# Mutational analysis of a minibinder modelled against SecB

The starting design is an 80-residue minibinder built largely from β-strands. Its target is the bacterial preprotein translocase subunit SecB, against which it has no reliably predicted position. All structures and outcomes described here are computed, and none has been measured.

Target sequence: MVFFEKEKLEINPQNCSNEYKPTDNSVVFEIDFGKAIVNSISYKAIKFALSVNKNKKNSPLRAELKGIALFSFKDTNEDFSEEEKIERMFIFNGTSIVFSFLRGYIFAKMGDLNPNCKILPTVNLLDVIKKAIEDKTKKER

Starting binder sequence: NVKVLVPDPDLGADELIVILAFDGDRLTITIKRDGDNYVVTVTYTPGPDADPDDDDEFVVDVPLLDKDGNLVRFRFTVRR

Co-folded model of the target and the binder:
């Protein structure tokens, strides 16, 4: 389950030019791993925040998308330890699903703009995950 | 509603359910192993304020890791 707690999306086509490059977009993607109980069902959860061009008022796109994604896994195959399987399926694949969904959502909302304005710069998901784990350790103190 | 067959790679799970909700609408994505393939099912549930003429469509292109650590790409279209 993925839903937005807050959504801010500003599209300014007049600021999109043929000279605009994907690297001119500034992206910050942050996550926090957790659990949620909904209707007595336990889910693994990713709380996410994506900011695009937050401090760039004259950009073709400004976005702040925050929300929670809920994940449920079933596995009858026990070829490796449950801990390793859960970490790979939840940590990386869950994060990849969230970011890929947000990227597709933004791309659709920008409509017919020049593709260079619609493409976000590359995000290193491993760095996002590492930061999330480090931040969680600090907060638990 | 969309069904997509994804050739085997083994993701290490038999079923993954992702429920997406935006603007009161709900989208459920189920990725389930069926023999040598994964079947992707997308179910759209409109909210009380949904505009029936709103034809928003977007593509989700997801790099995933299989059980062996190889990248596998899932690509499917979401239609409201």
């Amino acid at each position: 389950m993925v839903f937005f707690e807050k959504e801010k999306l500003e599209i300014n086509p007049q600021n999109c030019s043929n000279e605009y490059k994907p690297t001119d977009n500034s992206v910050v993607f942050e996550i926090d791993f957790g659990k949620a109980i909904v209707n007595s069902i336990s889910y693994k959860a990713i709380k996410f925040a994506l900011s695009v061009n937050k401090n760039k008022k004259n950009s073709p796109l400004r976005a702040e998308l925050k929300g929670i994604a809920l994940f449920s896994f079933k596995d009858t195959n026990e070829d490796f330890s449950e801990e390793e399987k859960i970490e790979r399926m939840f940590i990386f694949n869950g994060t990849s699903i969230v970011f890929s969904f947000l990227r597709g959502y933004i791309f659709a909302k920008m409509g017919d703009l020049n593709p260079n304005c619609k493409i976000l710069p590359t995000v290193n998901l491993l760095d996002v995950i590492k930061k999330a784990i480090e931040d969680k350790t600090k907060k638990e103190r | 509603n969309v069904k997509v067959l994804v050739p085997d790679p083994d993701l290490g799970a038999d079923e993954l359910i992702v429920i997406l909700a935006f603007d009161g609408d709900r989208l459920t994505i189920t990725i389930k192993r069926d023999g040598d393939n994964y079947v992707v099912t997308v179910t759209y549930t409109p909210g009380p304020d949904a505009d029936p003429d709103d034809d928003d469509e977007f593509v989700v292109d997801v790099p995933l890791l299989d059980k062996d650590g190889n990248l596998v790409r899932f690509r499917f279209t979401v239609r409201r």

Each mutant is made from, and compared with, the best design so far, called the reference. Mutations always refer to the binder.

## A21V

Ala21, in the binder's first strand, has no assignable contacts while the placement is uncertain. With valine here, the modelled interface is essentially unchanged, and the starting design remains the reference. A slightly larger, branched side chain is not enough to settle the pose.

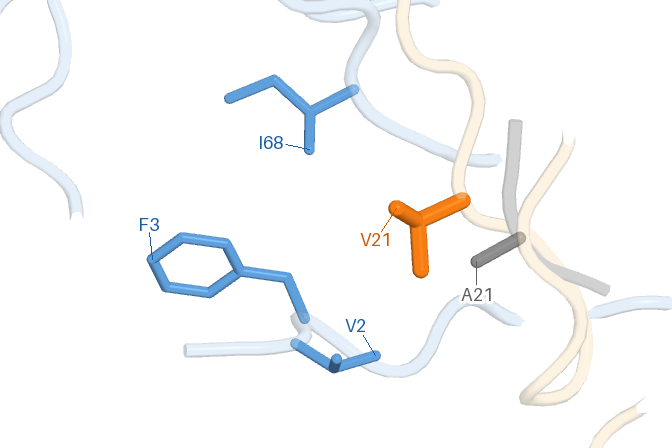
A21V near target Val2, Phe3 and Ile68, with the old side chain in gray, the new one in orange and target residues in blue. Throughout, dashed lines are the polar contacts of just the one model drawn; the discussion ignores those that don't recur across predictions.

## E15K/L20A/E57R

This mutant reverses the charges of Glu15 in the first strand and Glu57 in the fourth, and shortens first-strand Leu20. None has known partners. The modelled interface deteriorates, and the mutations are dropped. The pose stays uncertain, so the effects of charge and lost hydrophobic bulk cannot be separated.

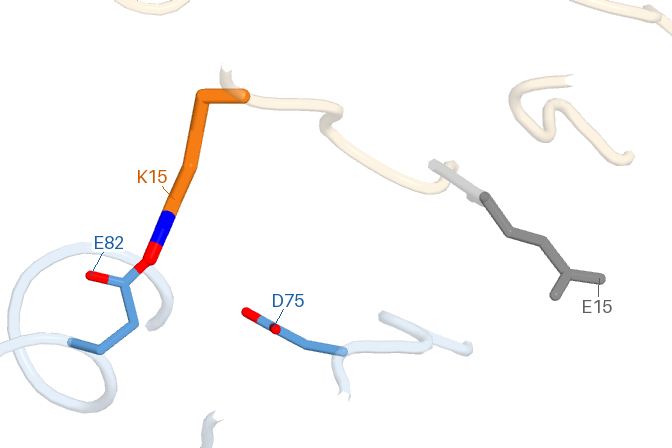
E15K with target Asp75 and Glu82, the old binder laid onto the new pose.

## L64K

Lysine replaces Leu64, a fourth-strand residue whose contacts are also undefined. The result is a poorer modelled interface, and leucine is retained. Charging a hydrophobic position may be costly, but there is no dependable pose in which to check this.

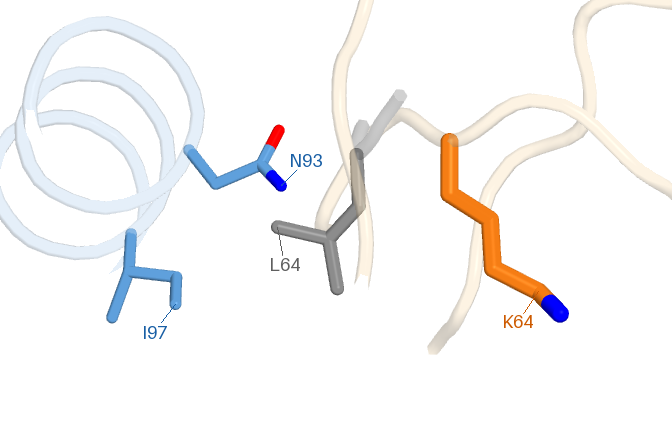
L64K beside target Asn93 and Ile97.

## A13D/I17D/I19D

Aspartate replaces loop residue Ala13 and first-strand Ile17 and Ile19, all without established contacts. Again the modelled interface deteriorates, leaving the reference as it was. The placement remains unresolved. Aspartate favors strands much less than isoleucine does, which may contribute, although no mutation is tested alone.

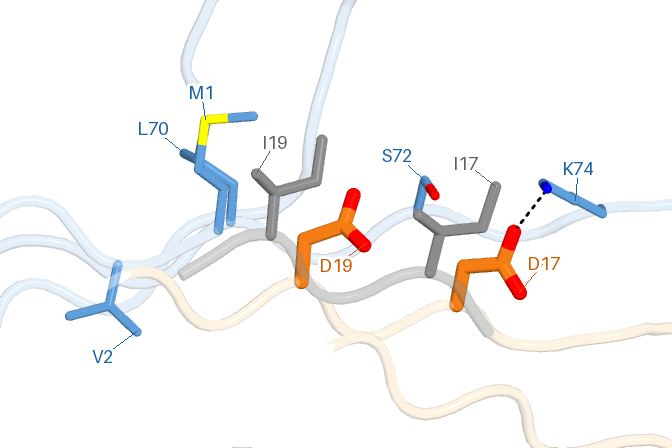
I17D and I19D with target Leu70, Ser72 and Lys74.

## L16F/A21L/D56L

Larger or more hydrophobic residues replace Leu16 and Ala21 in the first strand and Asp56 in the fourth, none of which has defined partners. The modelled interface improves, and this mutant becomes the reference.

The binder now has a credible pose. Phe16 rests against target Phe73 and Met89. Leu21 contacts target Ile68 and Leu70, and its backbone hydrogen-bonds to that of Ile68, as in paired strands. Leu56 lies against Tyr105 and Lys109 on a target helix. Added nonpolar surface plausibly anchors the binder at separate points, but the credit belongs to the set.

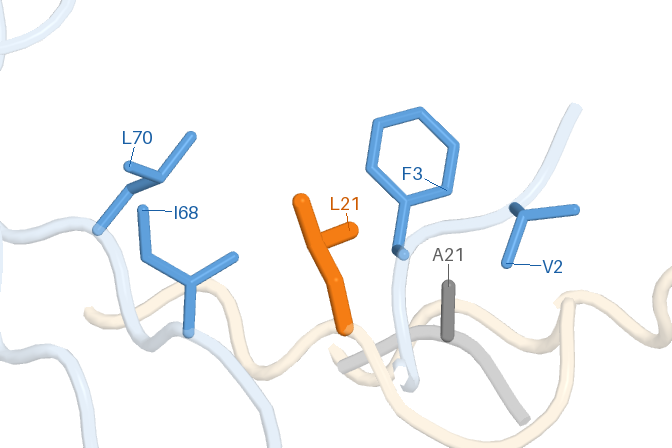
A21L with target Val2, Phe3, Ile68 and Leu70.

## F22V

Phe22, in the binder's first strand, lies against target Phe101 and Tyr105. Reducing it to valine worsens the modelled interface, so phenylalanine stays. Valine reaches the same aromatic residues but probably covers less of them. Binder Leu21 also loses its backbone bond to target Ile68, and a new hydrogen bond from binder Asp14 to the backbone of target Thr76 does not compensate.

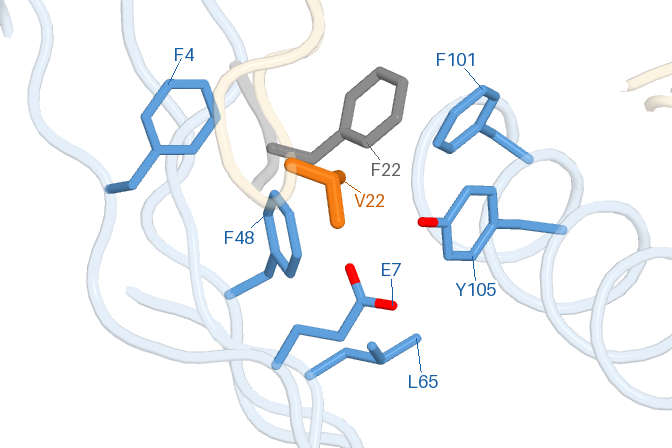
F22V among target Phe48, Phe101 and Tyr105.

## F16D

Aspartate replaces binder Phe16, which contacts target Phe73 and Met89. The modelled interface deteriorates, and the mutation is discarded. The binder can no longer be placed reliably, probably because a short, charged side chain is ill suited to this oily surface.

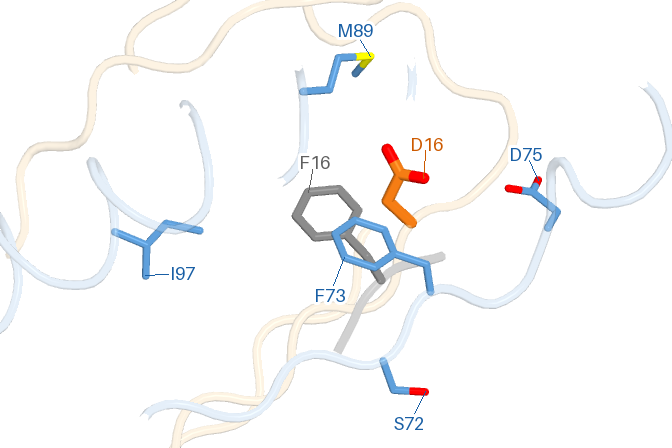
F16D near target Phe73, Met89 and Ile97.

## D14Y

Asp14, early in the first strand, forms a backbone hydrogen bond with target Lys74. Tyrosine gives a poorer modelled interface and is not adopted. The pose becomes uncertain. A backbone bond does not itself require aspartate, so the known contact does not explain the loss, though the ring may be hard to accommodate.

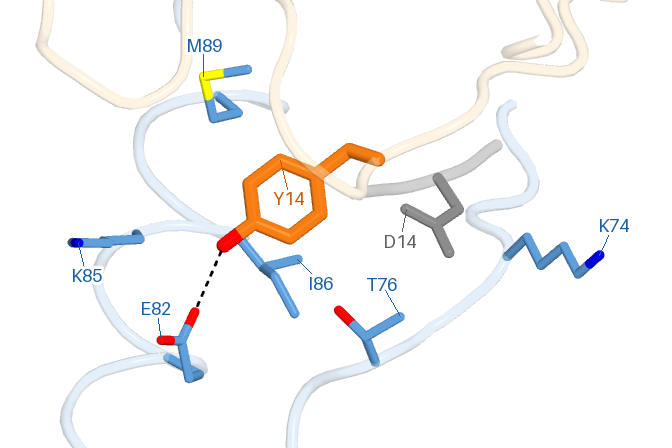
D14Y with target Lys74, Thr76, Lys85 and Met89.

## A13V

Ala13, in the loop preceding the first strand, only grazes target Lys74, Asp75 and Met89. With valine, the modelled interface improves markedly, and the mutant becomes the reference.

Val13 settles against target Phe73, Asp75 and Met89, while binder Phe16 gives up its contact with Phe73. Binder Leu11 gains contact with target Met89 and a backbone hydrogen bond to Arg88, and binder Asp14 bonds to the backbone of target Thr76. The two added methyl groups appear to fill a small gap and seat the whole loop.

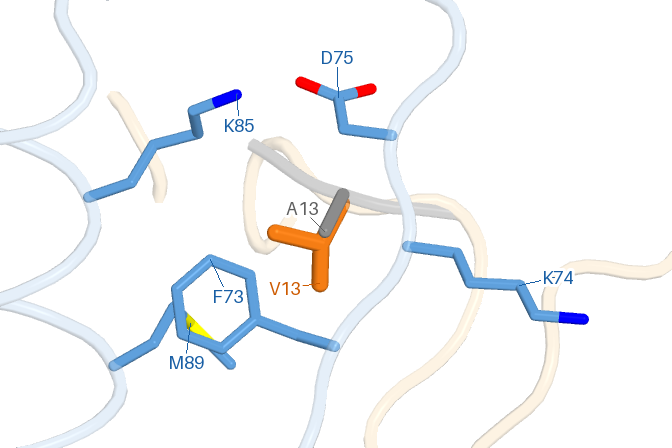
A13V with target Phe73, Asp75 and Met89.

## V62P

Proline replaces Val62, which faces Ser96, Ile97 and Ser100 of a target helix from the binder's fourth strand. The modelled interface deteriorates sharply, and valine is kept.

Pro62 retains only Ile97 and Ser100. Further away, binder Leu11 loses target Arg88 and Met89, and binder Val13 loses target Asp75, although binder Asp14 gains side-chain packing with target Thr76. Proline lacks an amide hydrogen and restricts the backbone, so it may distort the strand and shift the binder.

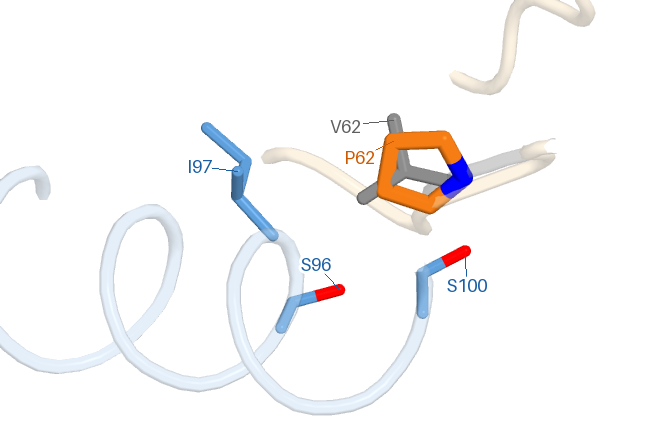
V62P facing target Ser96, Ile97 and Ser100.

## L11Y

Binder Leu11 touches target Met89 and hydrogen-bonds through its backbone to Arg88. Substituting tyrosine makes the modelled interface much worse, and the reference stands. No trustworthy pose remains, suggesting that the larger, more rigid side chain prevents the loop from seating.

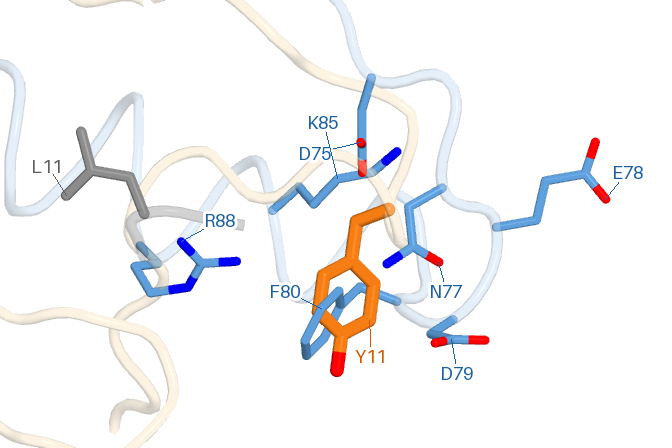
L11Y near target Asp75, Phe80, Lys85 and Arg88, the mutant laid onto the earlier design's pose.

## V13F

Phenylalanine replaces binder Val13, which sits against target Phe73, Asp75 and Met89. A large deterioration of the modelled interface follows, so valine stays.

Phe13 keeps only Met89. Binder Leu11 loses both its contacts, and binder Leu20 separates from target Phe48. The gains do not offset this: binder Glu15 forms a salt bridge with target Lys74, Phe16 regains target Phe73, and the backbone of binder Asp61 bonds to target Ser100. The site seems size-limited, underfilled by alanine and overfilled by phenylalanine.

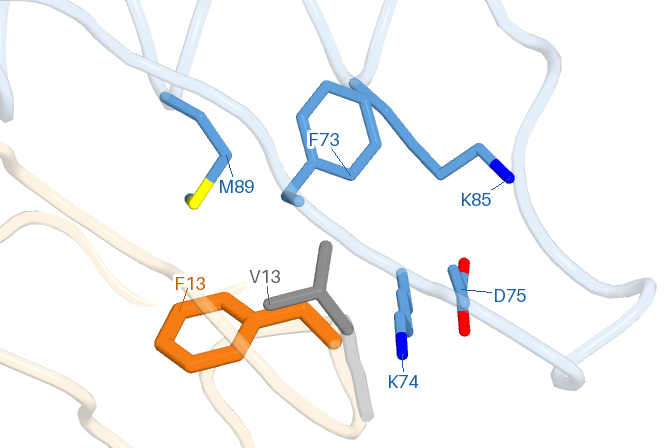
V13F with target Phe73, Asp75 and Met89.

## L27F

Leu27 contacts target Phe101 from the binder's second strand. The modelled interface improves with phenylalanine, and this mutant becomes the reference.

Phe27 keeps the same partner, perhaps with broader ring-to-ring contact. Binder Asp23 gains a salt bridge with target Lys6, and binder Leu56 reaches target Ala108. Contacts of binder Val13 with target Asp75 and binder Leu20 with target Val98 lapse, so a small repositioning may also contribute.

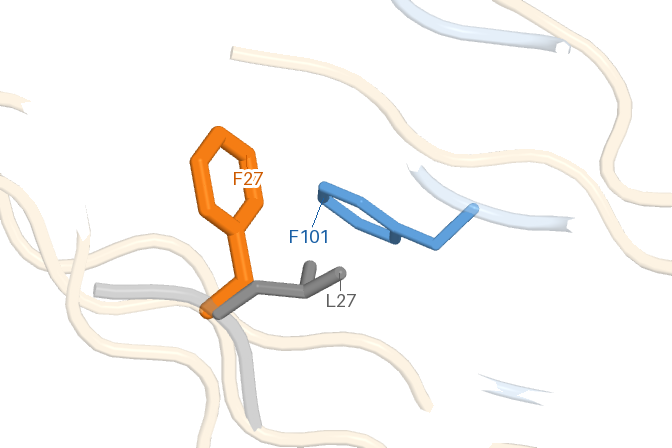
L27F beside target Phe101.

## L65N

Asparagine replaces fourth-strand Leu65, which lies against target Arg88 and Phe92 and makes a backbone hydrogen bond to Asn93. The modelled interface deteriorates severely, and leucine is retained. The binder's position becomes uncertain. Although similar in size, polar asparagine is probably a poor cover for the ring of Phe92.

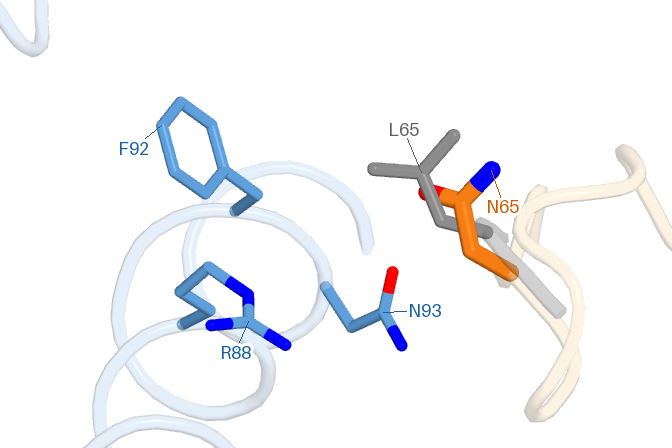
L65N with target Arg88, Phe92 and Asn93.

## V62P in the L27F background

Proline is introduced again at binder Val62, which still contacts target Ser96, Ile97 and Ser100. The modelled interface is much poorer, and the mutation is rejected. This time no reliable pose survives. A loss in both backgrounds supports the inference that this strand needs a regular backbone.

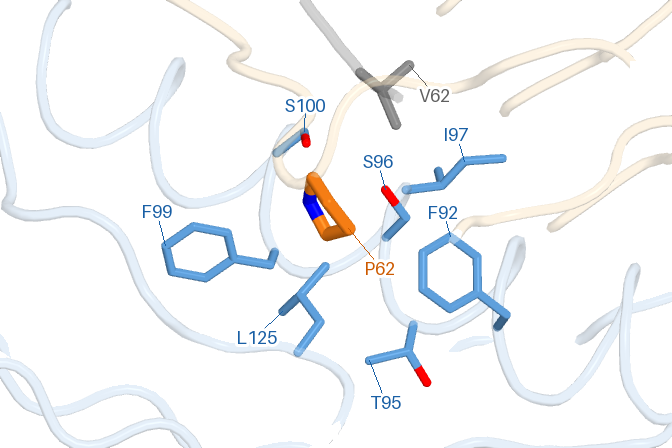
V62P near target Ser96, Ile97 and Ser100, the mutant laid onto the earlier design's pose.

## L20F

Leu20, in the binder's first strand, contacts target Phe48, Ala69 and Phe101. Enlarging it to phenylalanine causes the modelled interface to deteriorate, so the reference is unchanged.

Phe20 keeps these partners and adds target Ile97 and Val98, but binder Asp23 loses its salt bridge with target Lys6 and its hydrogen bond to the backbone of Glu7. The ring may wedge the surfaces apart, gaining local contact at the expense of the neighboring loop.

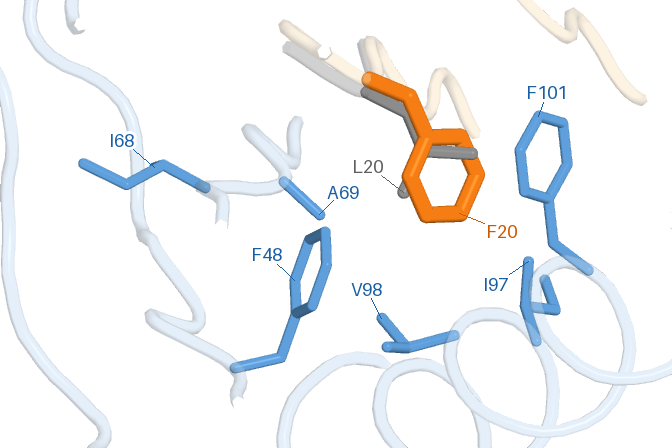
L20F among target Phe48, Ala69, Ile97, Val98 and Phe101.

## The resulting design

The best design carries A13V/L16F/A21L/L27F/D56L. Its modelled interface is far better than that of the starting design and is predicted with confidence.

Final binder sequence: NVKVLVPDPDLGVDEFIVILLFDGDRFTITIKRDGDNYVVTVTYTPGPDADPDDDLEFVVDVPLLDKDGNLVRFRFTVRR

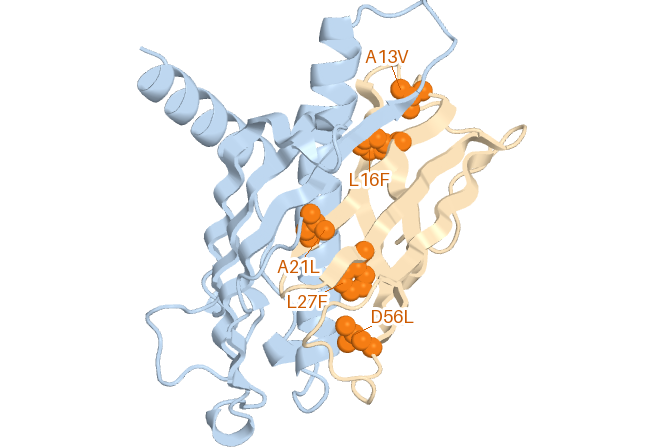
The final complex, with the target in pale blue, the binder in pale orange and side chains that differ from the start as orange spheres.

## What the predictions favor against SecB

The predictions favor a binder whose first strand pairs with the target strand from Ile68 to Lys74, through backbone bonds at binder positions 14, 15, 17, 19 and 21. Hydrophobic side chains cover the adjoining surface. Binder Leu11, Val13 and Phe16 gather around target Met89, while binder Leu20, Phe22 and Phe27 surround target Phe101.

The fourth strand follows the target's helical face, with binder Leu56 at target Tyr105, Val62 at Ile97 and Leu65 at Phe92. Salt bridges from binder Asp23 to target Lys6 and binder Asp54 to target Lys109 lie at the margins, though neither is tested directly.

Side-chain size must suit each site. The models prefer phenylalanine at binder positions 22 and 27, valine at 13, and leucine at 11 and 20. Phe16, Leu21 and Leu56 are supported as a group. The predictions disfavor the aromatic replacements tried at 11, 13, 14 and 20, charged or polar residues at 16, 64 and 65, and proline at 62.